# Reviewing a minibinder for an Acinetobacter helix-turn-helix protein

The target was a helix-turn-helix domain-containing protein from Acinetobacter, possibly represented here by just one domain.

Target sequence: MTIKKWIPPTAQEIKQLREVTGFTQAKTAHLCRIGLKTYQKWEQGDASPSQSAWTIYTFELRAQKIGFQSLDNLMDFLEQKHST

The starting design was a helical minibinder of 94 residues: SDNLTDEQVSIRAFLLGVAARFSTRMARKKGESKETVIAVAEMFMKKLLNAADELAKSPSPARQDDAAWLYMVASNLDSQKQALEAELKKENGQ

Co-folded model of the target and the binder:
């Protein structure tokens, strides 16, 4: 069994995903932990996402799908349950 | 298991990814050695890849997406592991 190489999403895929979420470019850049201008280059096709930024973004989207506002919110919840 | 819905499978896949991320970050935060963090990353990479391989066998688009995501999480951990290995080589070469 072989490890698949990660292939960055295309500019079109990036934009379509954000449109499905309904998030602004600014909010999406924040979720990716990057600056707004850098994110805008991704959607324009002038740059590709780093694997690190894209991975954290997908964690954020999946956290929200199960009812948390953010990945940090989920992590804080888990830590608080341990302290009580 | 074979009886889980696509949504339940996706949640389980997500929680495995969270466990991988949380465990490696906590090891770093606690000041564990680079060797220990590498070992934690390797353990979770194996778990992520095994889970992704099982999901990739299904024709379900949702399970294919989950598999792809788990592969990406494992690849990201591998990159982090390789960075730590490079740091250890520099430390040992000085």
């Amino acid at each position: 069994m072989t490890i698949k190489k990660w292939i960055p999403p295309t500019a079109q895929e990036i934009k379509q995903l954000r449109e499905v979420t309904g998030f602004t470019q600014a909010k999406t850049a924040h979720l990716c932990r990057i600056g707004l201008k850098t994110y805008q280059k991704w959607e324009q096709g002038d740059a590709s996402p780093s694997q690190s930024a894209w991975t954290i973004y997908t964690f954020e989207l999946r956290a929200q799908k199960i009812g948390f506002q953010s990945l940090d919110n989920l992590m804080d919840f888990l830590e608080q349950k341990h302290s009580t | 298991s074979d009886n889980l819905t696509d949504e339940q499978v996706s949640i389980r896949a997500f929680l495995l990814g969270v466990a991988a991320r949380f465990s490696t970050r906590m090891a770093r935060k606690k000041g564990e050695s680079k060797e220990t963090v590498i070992a934690v990353a390797e353990m979770f990479m194996k778990k992520l890849l095994n889970a992704a391989d099982e999901l990739a066998k299904s024709p379900s688009p949702a399970r294919q997406d989950d598999a792809a995501w788990l592969y990406m999480v494992a690849s990201n951990l591998d990159s982090q592991k390789q960075a730590l290995e490079a740091e250890l080589k520099k430390e040992n070469g000085q």

The site had two parts. The target's helical surface offered nonpolar side chains such as F59, I66, L71, L74 and M75, alongside polar Q51, T55 and T58 and charged R62. Next to it lay the N-terminal loop, from M1 to W6.

All structures and binding outcomes here were computed, not measured. Each step swapped one or two binder residues in the working design, the best one up to that point.

## 1. M72T

M72, on the binder's third helix, lay against target W6, T55 and T58, spanning the loop and the helical surface. The predicted effect of M72T on binding was strongly negative. No reliable pose emerged, and the swap was dropped. Threonine is short and branches near the backbone, so it probably could not fill the space that methionine reached.

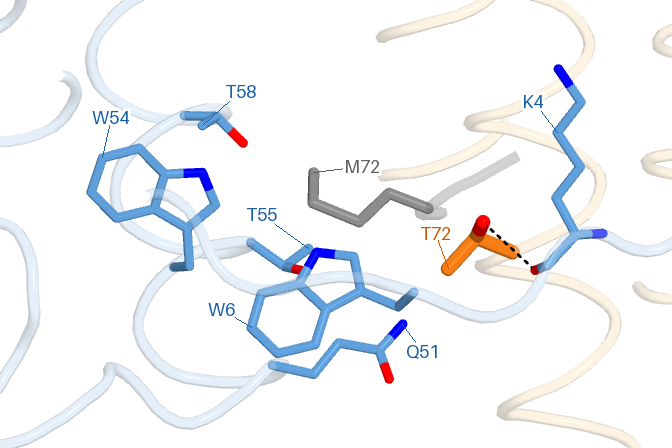
M72T near target W6, T55 and T58, with the old side chain gray, the new one orange and target residues blue. The close-ups each come from a single predicted structure, whose polar contacts are dashed; the text follows the consensus of the predictions, so the two can differ.

## 2. W69K

W69, also on the third helix, hydrogen-bonded to target T58 and rested against T58, F59 and R62. In the prediction, W69K heavily disfavored complex formation. The binder could not be placed with confidence, and W69 stayed. Lysine lacks the broad indole ring, which probably mattered because it supplied both a packing surface and a hydrogen-bond donor.

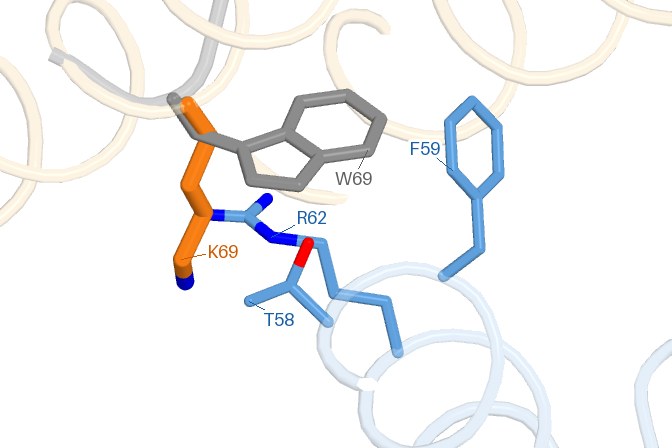
W69K overlaid on the earlier design's pose, with target T58, F59 and R62.

## 3. F22N

F22, on the binder's first helix, touched target M75 and E79. With F22N, predicted binding fell far below that of the working design. The pose became uncertain, and the swap was discarded. A small polar amide was likely a poor substitute for a phenyl ring against the methionine.

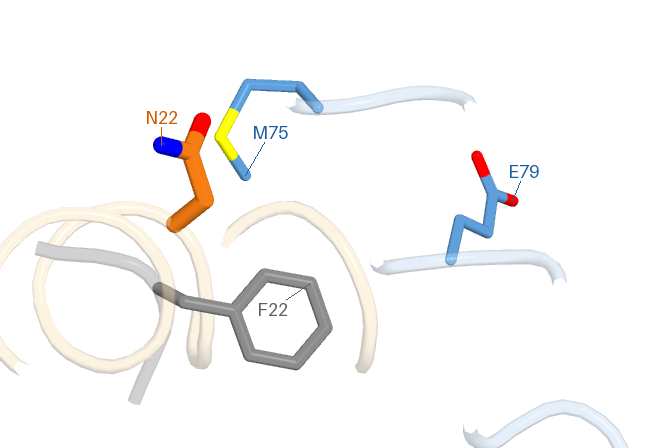
F22N with target M75 and E79.

## 4. G17Y and V18F

On the first helix, G17 only grazed target F59, while V18 sat against F59 and L74. The computed effect of G17Y with V18F was strongly negative. The model settled on no dependable arrangement, and neither swap was kept. Two added rings may have overcrowded the surface around F59, although the loss could not be assigned to either one.

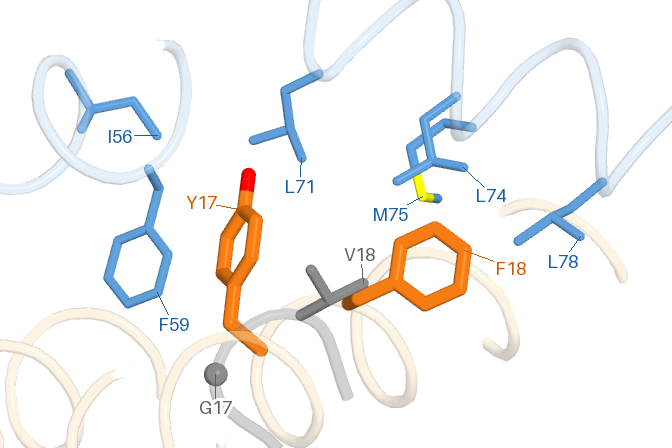
V18F and G17Y among target I56, F59, L71, L74, M75 and L78.

## 5. W69D and N76Y

This step changed the third helix at W69, which engaged target T58, F59 and R62, and at N76, which touched T55. The pair was predicted to disfavor complex formation severely. It gave no trustworthy pose and was set aside. Aspartate, like lysine earlier, removed the indole, suggesting that neither charge could stand in for the ring. The contribution of N76Y remained unknown.

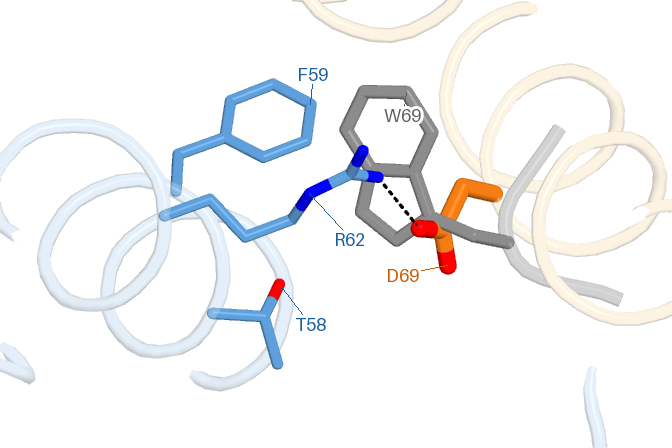
W69D with target T58, F59 and R62.

## 6. L49R

L49, on the binder's second helix, contacted I3 in the target's loop. L49R sent predicted binding sharply down from the working design. The complex had no well-defined pose, and the swap was rejected. Arginine's length or positive charge may have fitted badly beside a loop that already carried K4 and K5.

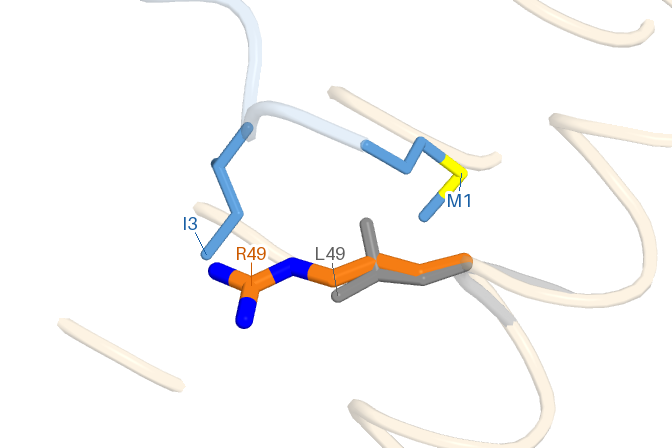
L49R overlaid on the earlier design's pose, with target M1 and I3.

## 7. F22N and D53P

F22 on the first helix lay against target M75 and E79, and D53 on the second touched target M1. The modelled effect of F22N with D53P was strongly negative. Placement was unreliable, and both swaps were dropped. Proline can disrupt a helix, but F22N alone had already caused a large predicted loss, so little could be learned about position 53.

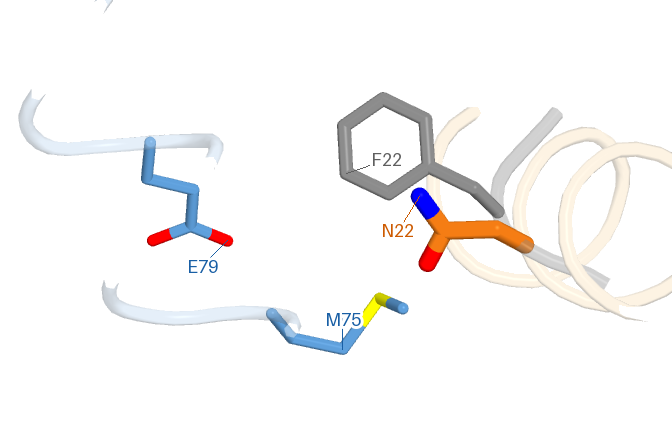
F22N overlaid on the earlier design's pose, with target M75 and E79.

## 8. F14Y and S75L

F14, on the first helix, nestled among target F59, R62, A63, I66 and L74. S75, on the third, hydrogen-bonded to target Q51. F14Y with S75L was computed to disfavor complex formation by a wide margin, and neither was retained.

Y14 kept the same neighbors and added a hydrogen bond to the backbone of F59. L75 touched K4 and Q51 and bonded to Q51 through its own backbone, while binder S79 lost its bond to Q51. Burying the tyrosine hydroxyl or disturbing the serine bonds could have been costly, but the two were not separated.

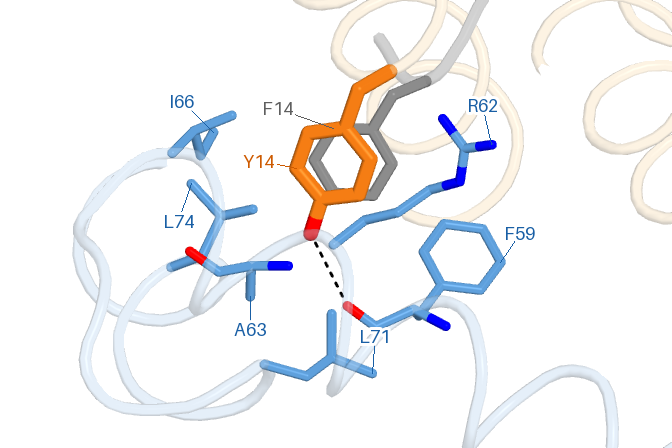
F14Y among target F59, R62, A63, I66, L71 and L74.

## 9. L49N

This swap returned to L49, the second-helix residue against target I3. With L49N, predicted binding rose above that of the working design, and the swap was carried forward. N49 touched target M1 instead of I3. Taken with L49R, this suggested that the position tolerated polarity if the side chain was compact and uncharged. The change of contact did not by itself explain the gain.

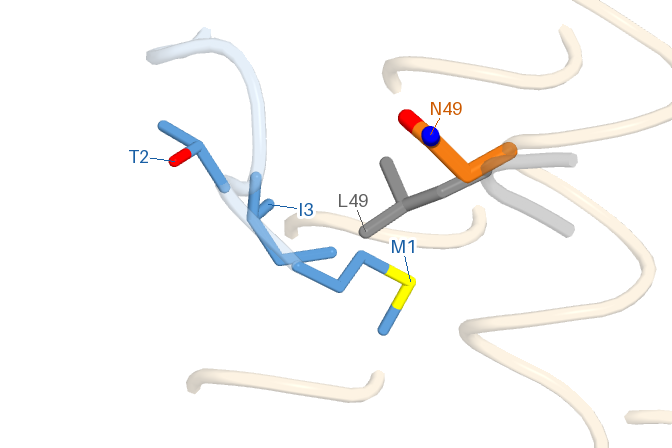
L49N beside target M1, T2 and I3.

## 10. M45F

In the working design, M45 on the second helix lay against target M1 and I3. The predicted effect of M45F was strongly negative, so methionine stayed. F45 made no lasting contact with the target. Binder K46 also lost M1, and binder S79 lost its hydrogen bond to Q51. A rigid ring probably could not follow the loop as flexible methionine did.

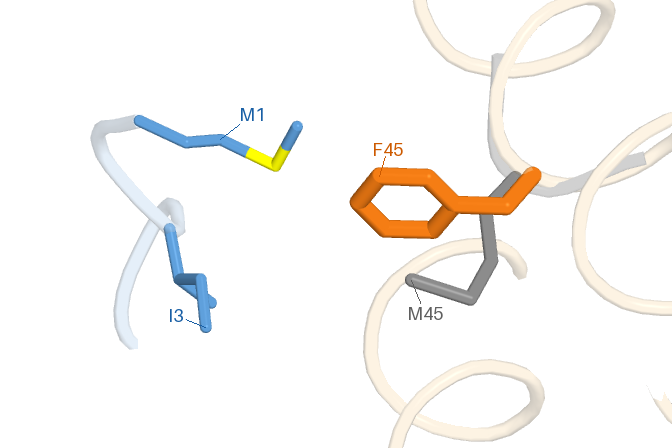
M45F with target M1 and I3.

## 11. G17L and K46R

G17 on the first helix just brushed target F59, and K46 on the second rested on target M1. G17L with K46R was expected to disfavor complex formation greatly. No convincing pose was found, and the pair was discarded. As in step 4, bulk at position 17 may have obstructed F59, but both tests included a second swap, leaving that explanation tentative.

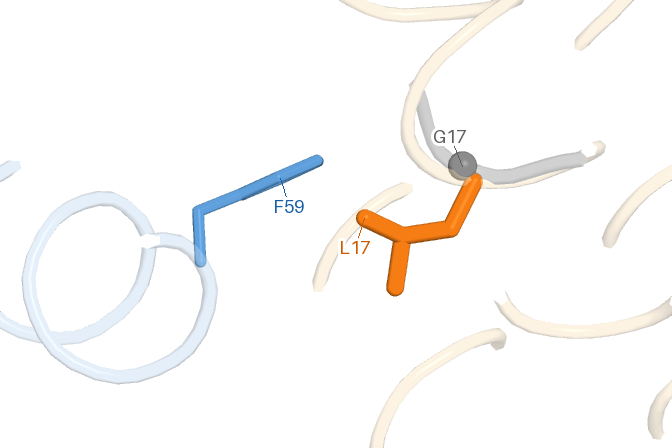
G17L overlaid on the earlier design's pose, with target F59.

## 12. M45W

M45, still touching target M1 and I3, was next replaced with tryptophan. M45W took predicted binding far below the working design and was not kept. W45 held no stable contact, and binder K46 and D78 parted from M1 and I3, respectively. Both aromatic swaps thus loosened contacts beyond their own, suggesting that the loop needed a slender, adaptable side chain here.

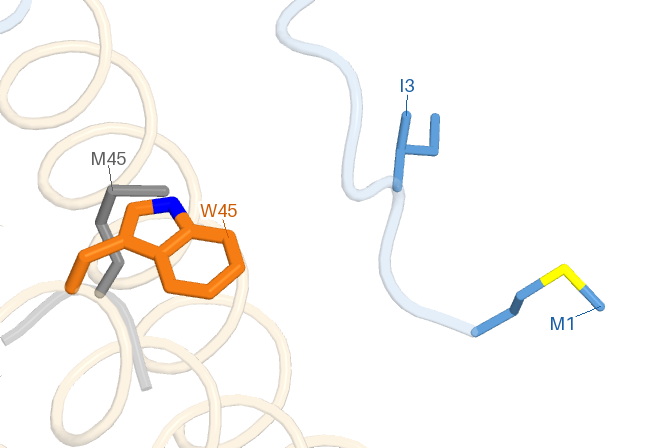
M45W with target M1 and I3.

## 13. M72S

M72 on the third helix still bridged target W6, T55 and T58. The computed effect of M72S was strongly negative, and the working design stood. S72 had no persistent target contact. Serine is unbranched, so its agreement with threonine pointed to lost reach and nonpolar surface as the likelier cause than branching.

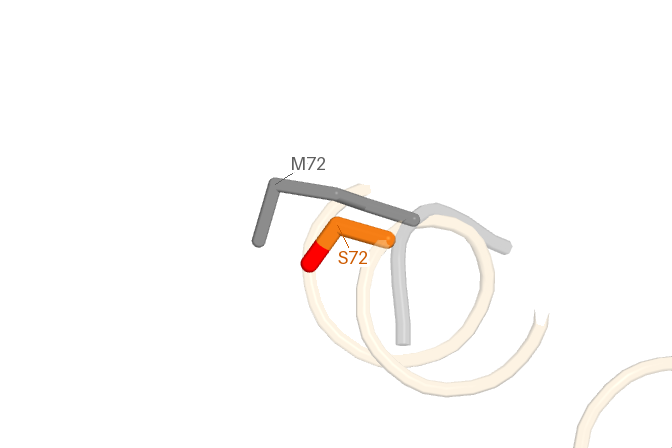
Position 72 in M72S, with the earlier binder overlaid on the new pose and no target residues drawn.

## 14. R21Y

R21, on the first helix, now touched target F59, L71 and M75. R21Y was predicted to favor complex formation and joined the working design.

Y21 lay against T55, I56 and F59. Binder F22 picked up L71 but left L78 and E79, and binder V18 left L74. On the third helix, S75 gained a hydrogen bond to the backbone of target W6, and N76 gained one to T55. An uncharged ring probably suited this largely nonpolar patch better than arginine, and may have helped seat the neighboring helix.

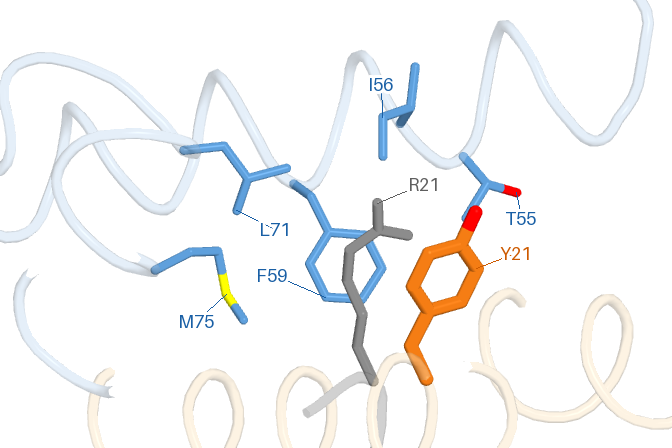
R21Y among target T55, I56, F59, L71 and M75.

## 15. D78T

D78, on the third helix, touched target I3. With D78T, modelled binding dropped steeply from the working design, so aspartate remained. T78 made no consistent contact, and binder M45 also lost I3. Threonine's weaker preference for helices, or the missing negative charge near a lysine-bearing loop, might have contributed. The contacts established neither cause.

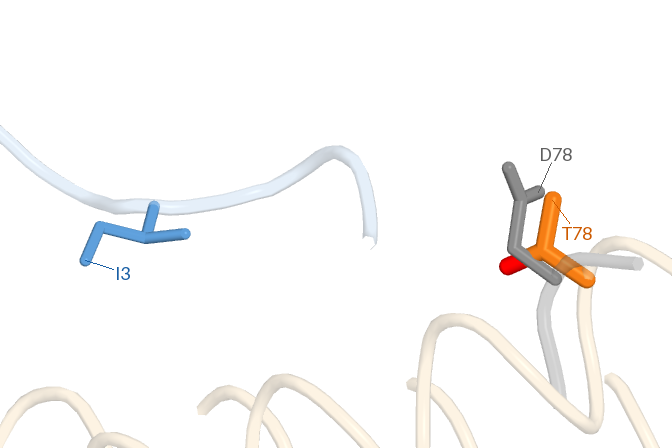
D78T with target I3.

## 16. Y21R and M72Q

Y21 on the first helix contacted target T55, I56 and F59, while M72 on the third contacted W6, T55 and T58. The predicted effect of Y21R with M72Q was strongly negative, and both were dropped.

R21 returned to F59 and L71. Q72 kept W6 and hydrogen-bonded to T55 but lost T58. Binder F22 traded L71 for E79, and binder W69 picked up packing against T58. The S75 and N76 bonds gained in step 14 disappeared. Undoing that step likely explained part of the loss, and glutamine's polar tip may have added to it.

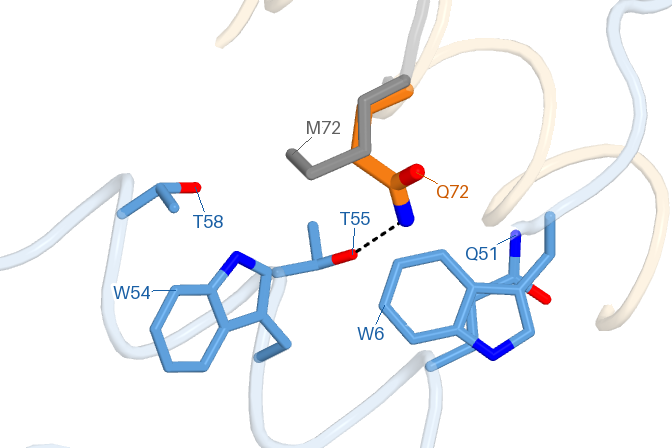
M72Q among target W6, Q51, W54, T55 and T58.

## 17. F14V and T24V

Both positions lay on the first helix. F14 touched target F59, R62, A63, I66 and L74, while T24 had no regular target contact. In the prediction, F14V with T24V favored complex formation, and both were kept.

V14 touched only R62 and I66, and V24 stayed off the interface. Binder L15 reached target L78, while binder D65 gained a backbone hydrogen bond to R62 and a salt bridge with K65. The smaller residue at 14 may have let these neighbors approach, or V24 may have acted through the binder's fold. Neither swap was tested alone.

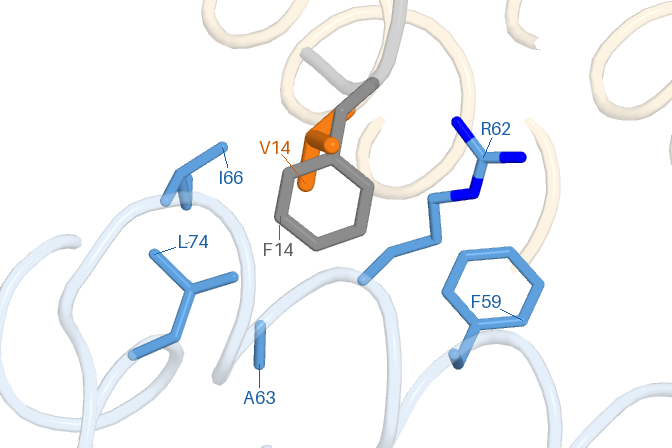
F14V among target F59, R62, A63, I66 and L74.

## The resulting design

The best design came from step 17 and carried L49N, R21Y, F14V and T24V. Its predicted binding was far better than that of the starting design, and its interface was modelled with confidence.

Final sequence: SDNLTDEQVSIRAVLLGVAAYFSVRMARKKGESKETVIAVAEMFMKKLNNAADELAKSPSPARQDDAAWLYMVASNLDSQKQALEAELKKENGQ

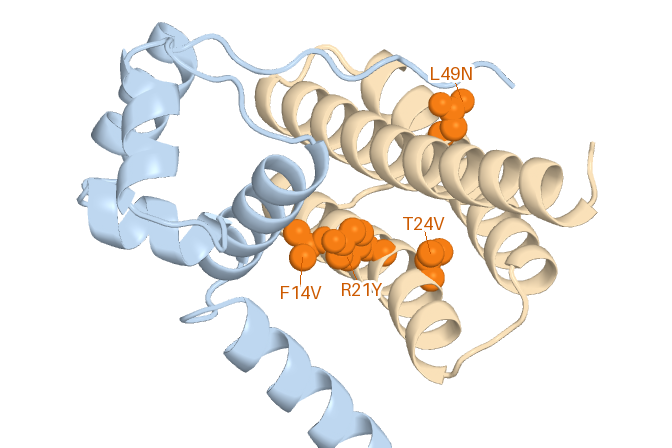
The whole final complex, with the target pale blue, the binder pale orange and side chains that differ from the start as orange spheres.

## What this target wanted from a binder

On the target's helical surface, the predictions favored aromatic and nonpolar packing: binder W69 at T58, F59 and R62, Y21 at T55 and F59, and F22 at L71 and M75. Binder M72 supplied a long, nonpolar reach to T55 and T58. The favored design kept small residues at 14, 17 and 18, though those positions were only changed in pairs.

Polar contacts bordered this core. Binder D65 and D66 paired with target R62 and K65, N76 bonded to T55, and S75 and S79 bonded to Q51, with S75 also holding the loop's backbone. These appeared in the final model, but none was tested by a single swap. Along the loop, the predictions favored flexible M45 at M1 and I3, D78 at I3, and compact, neutral asparagine at 49, although N49 was not among the final contacts.

The predictions argued against short polar residues at binder positions 22 and 72, charged replacements for W69, aromatic rings at 45, arginine at 49 and threonine at 78. They also preferred tyrosine to arginine at 21. Overall, they favored covering the surface around target F59 without crowding it, while preserving contact with the N-terminal loop.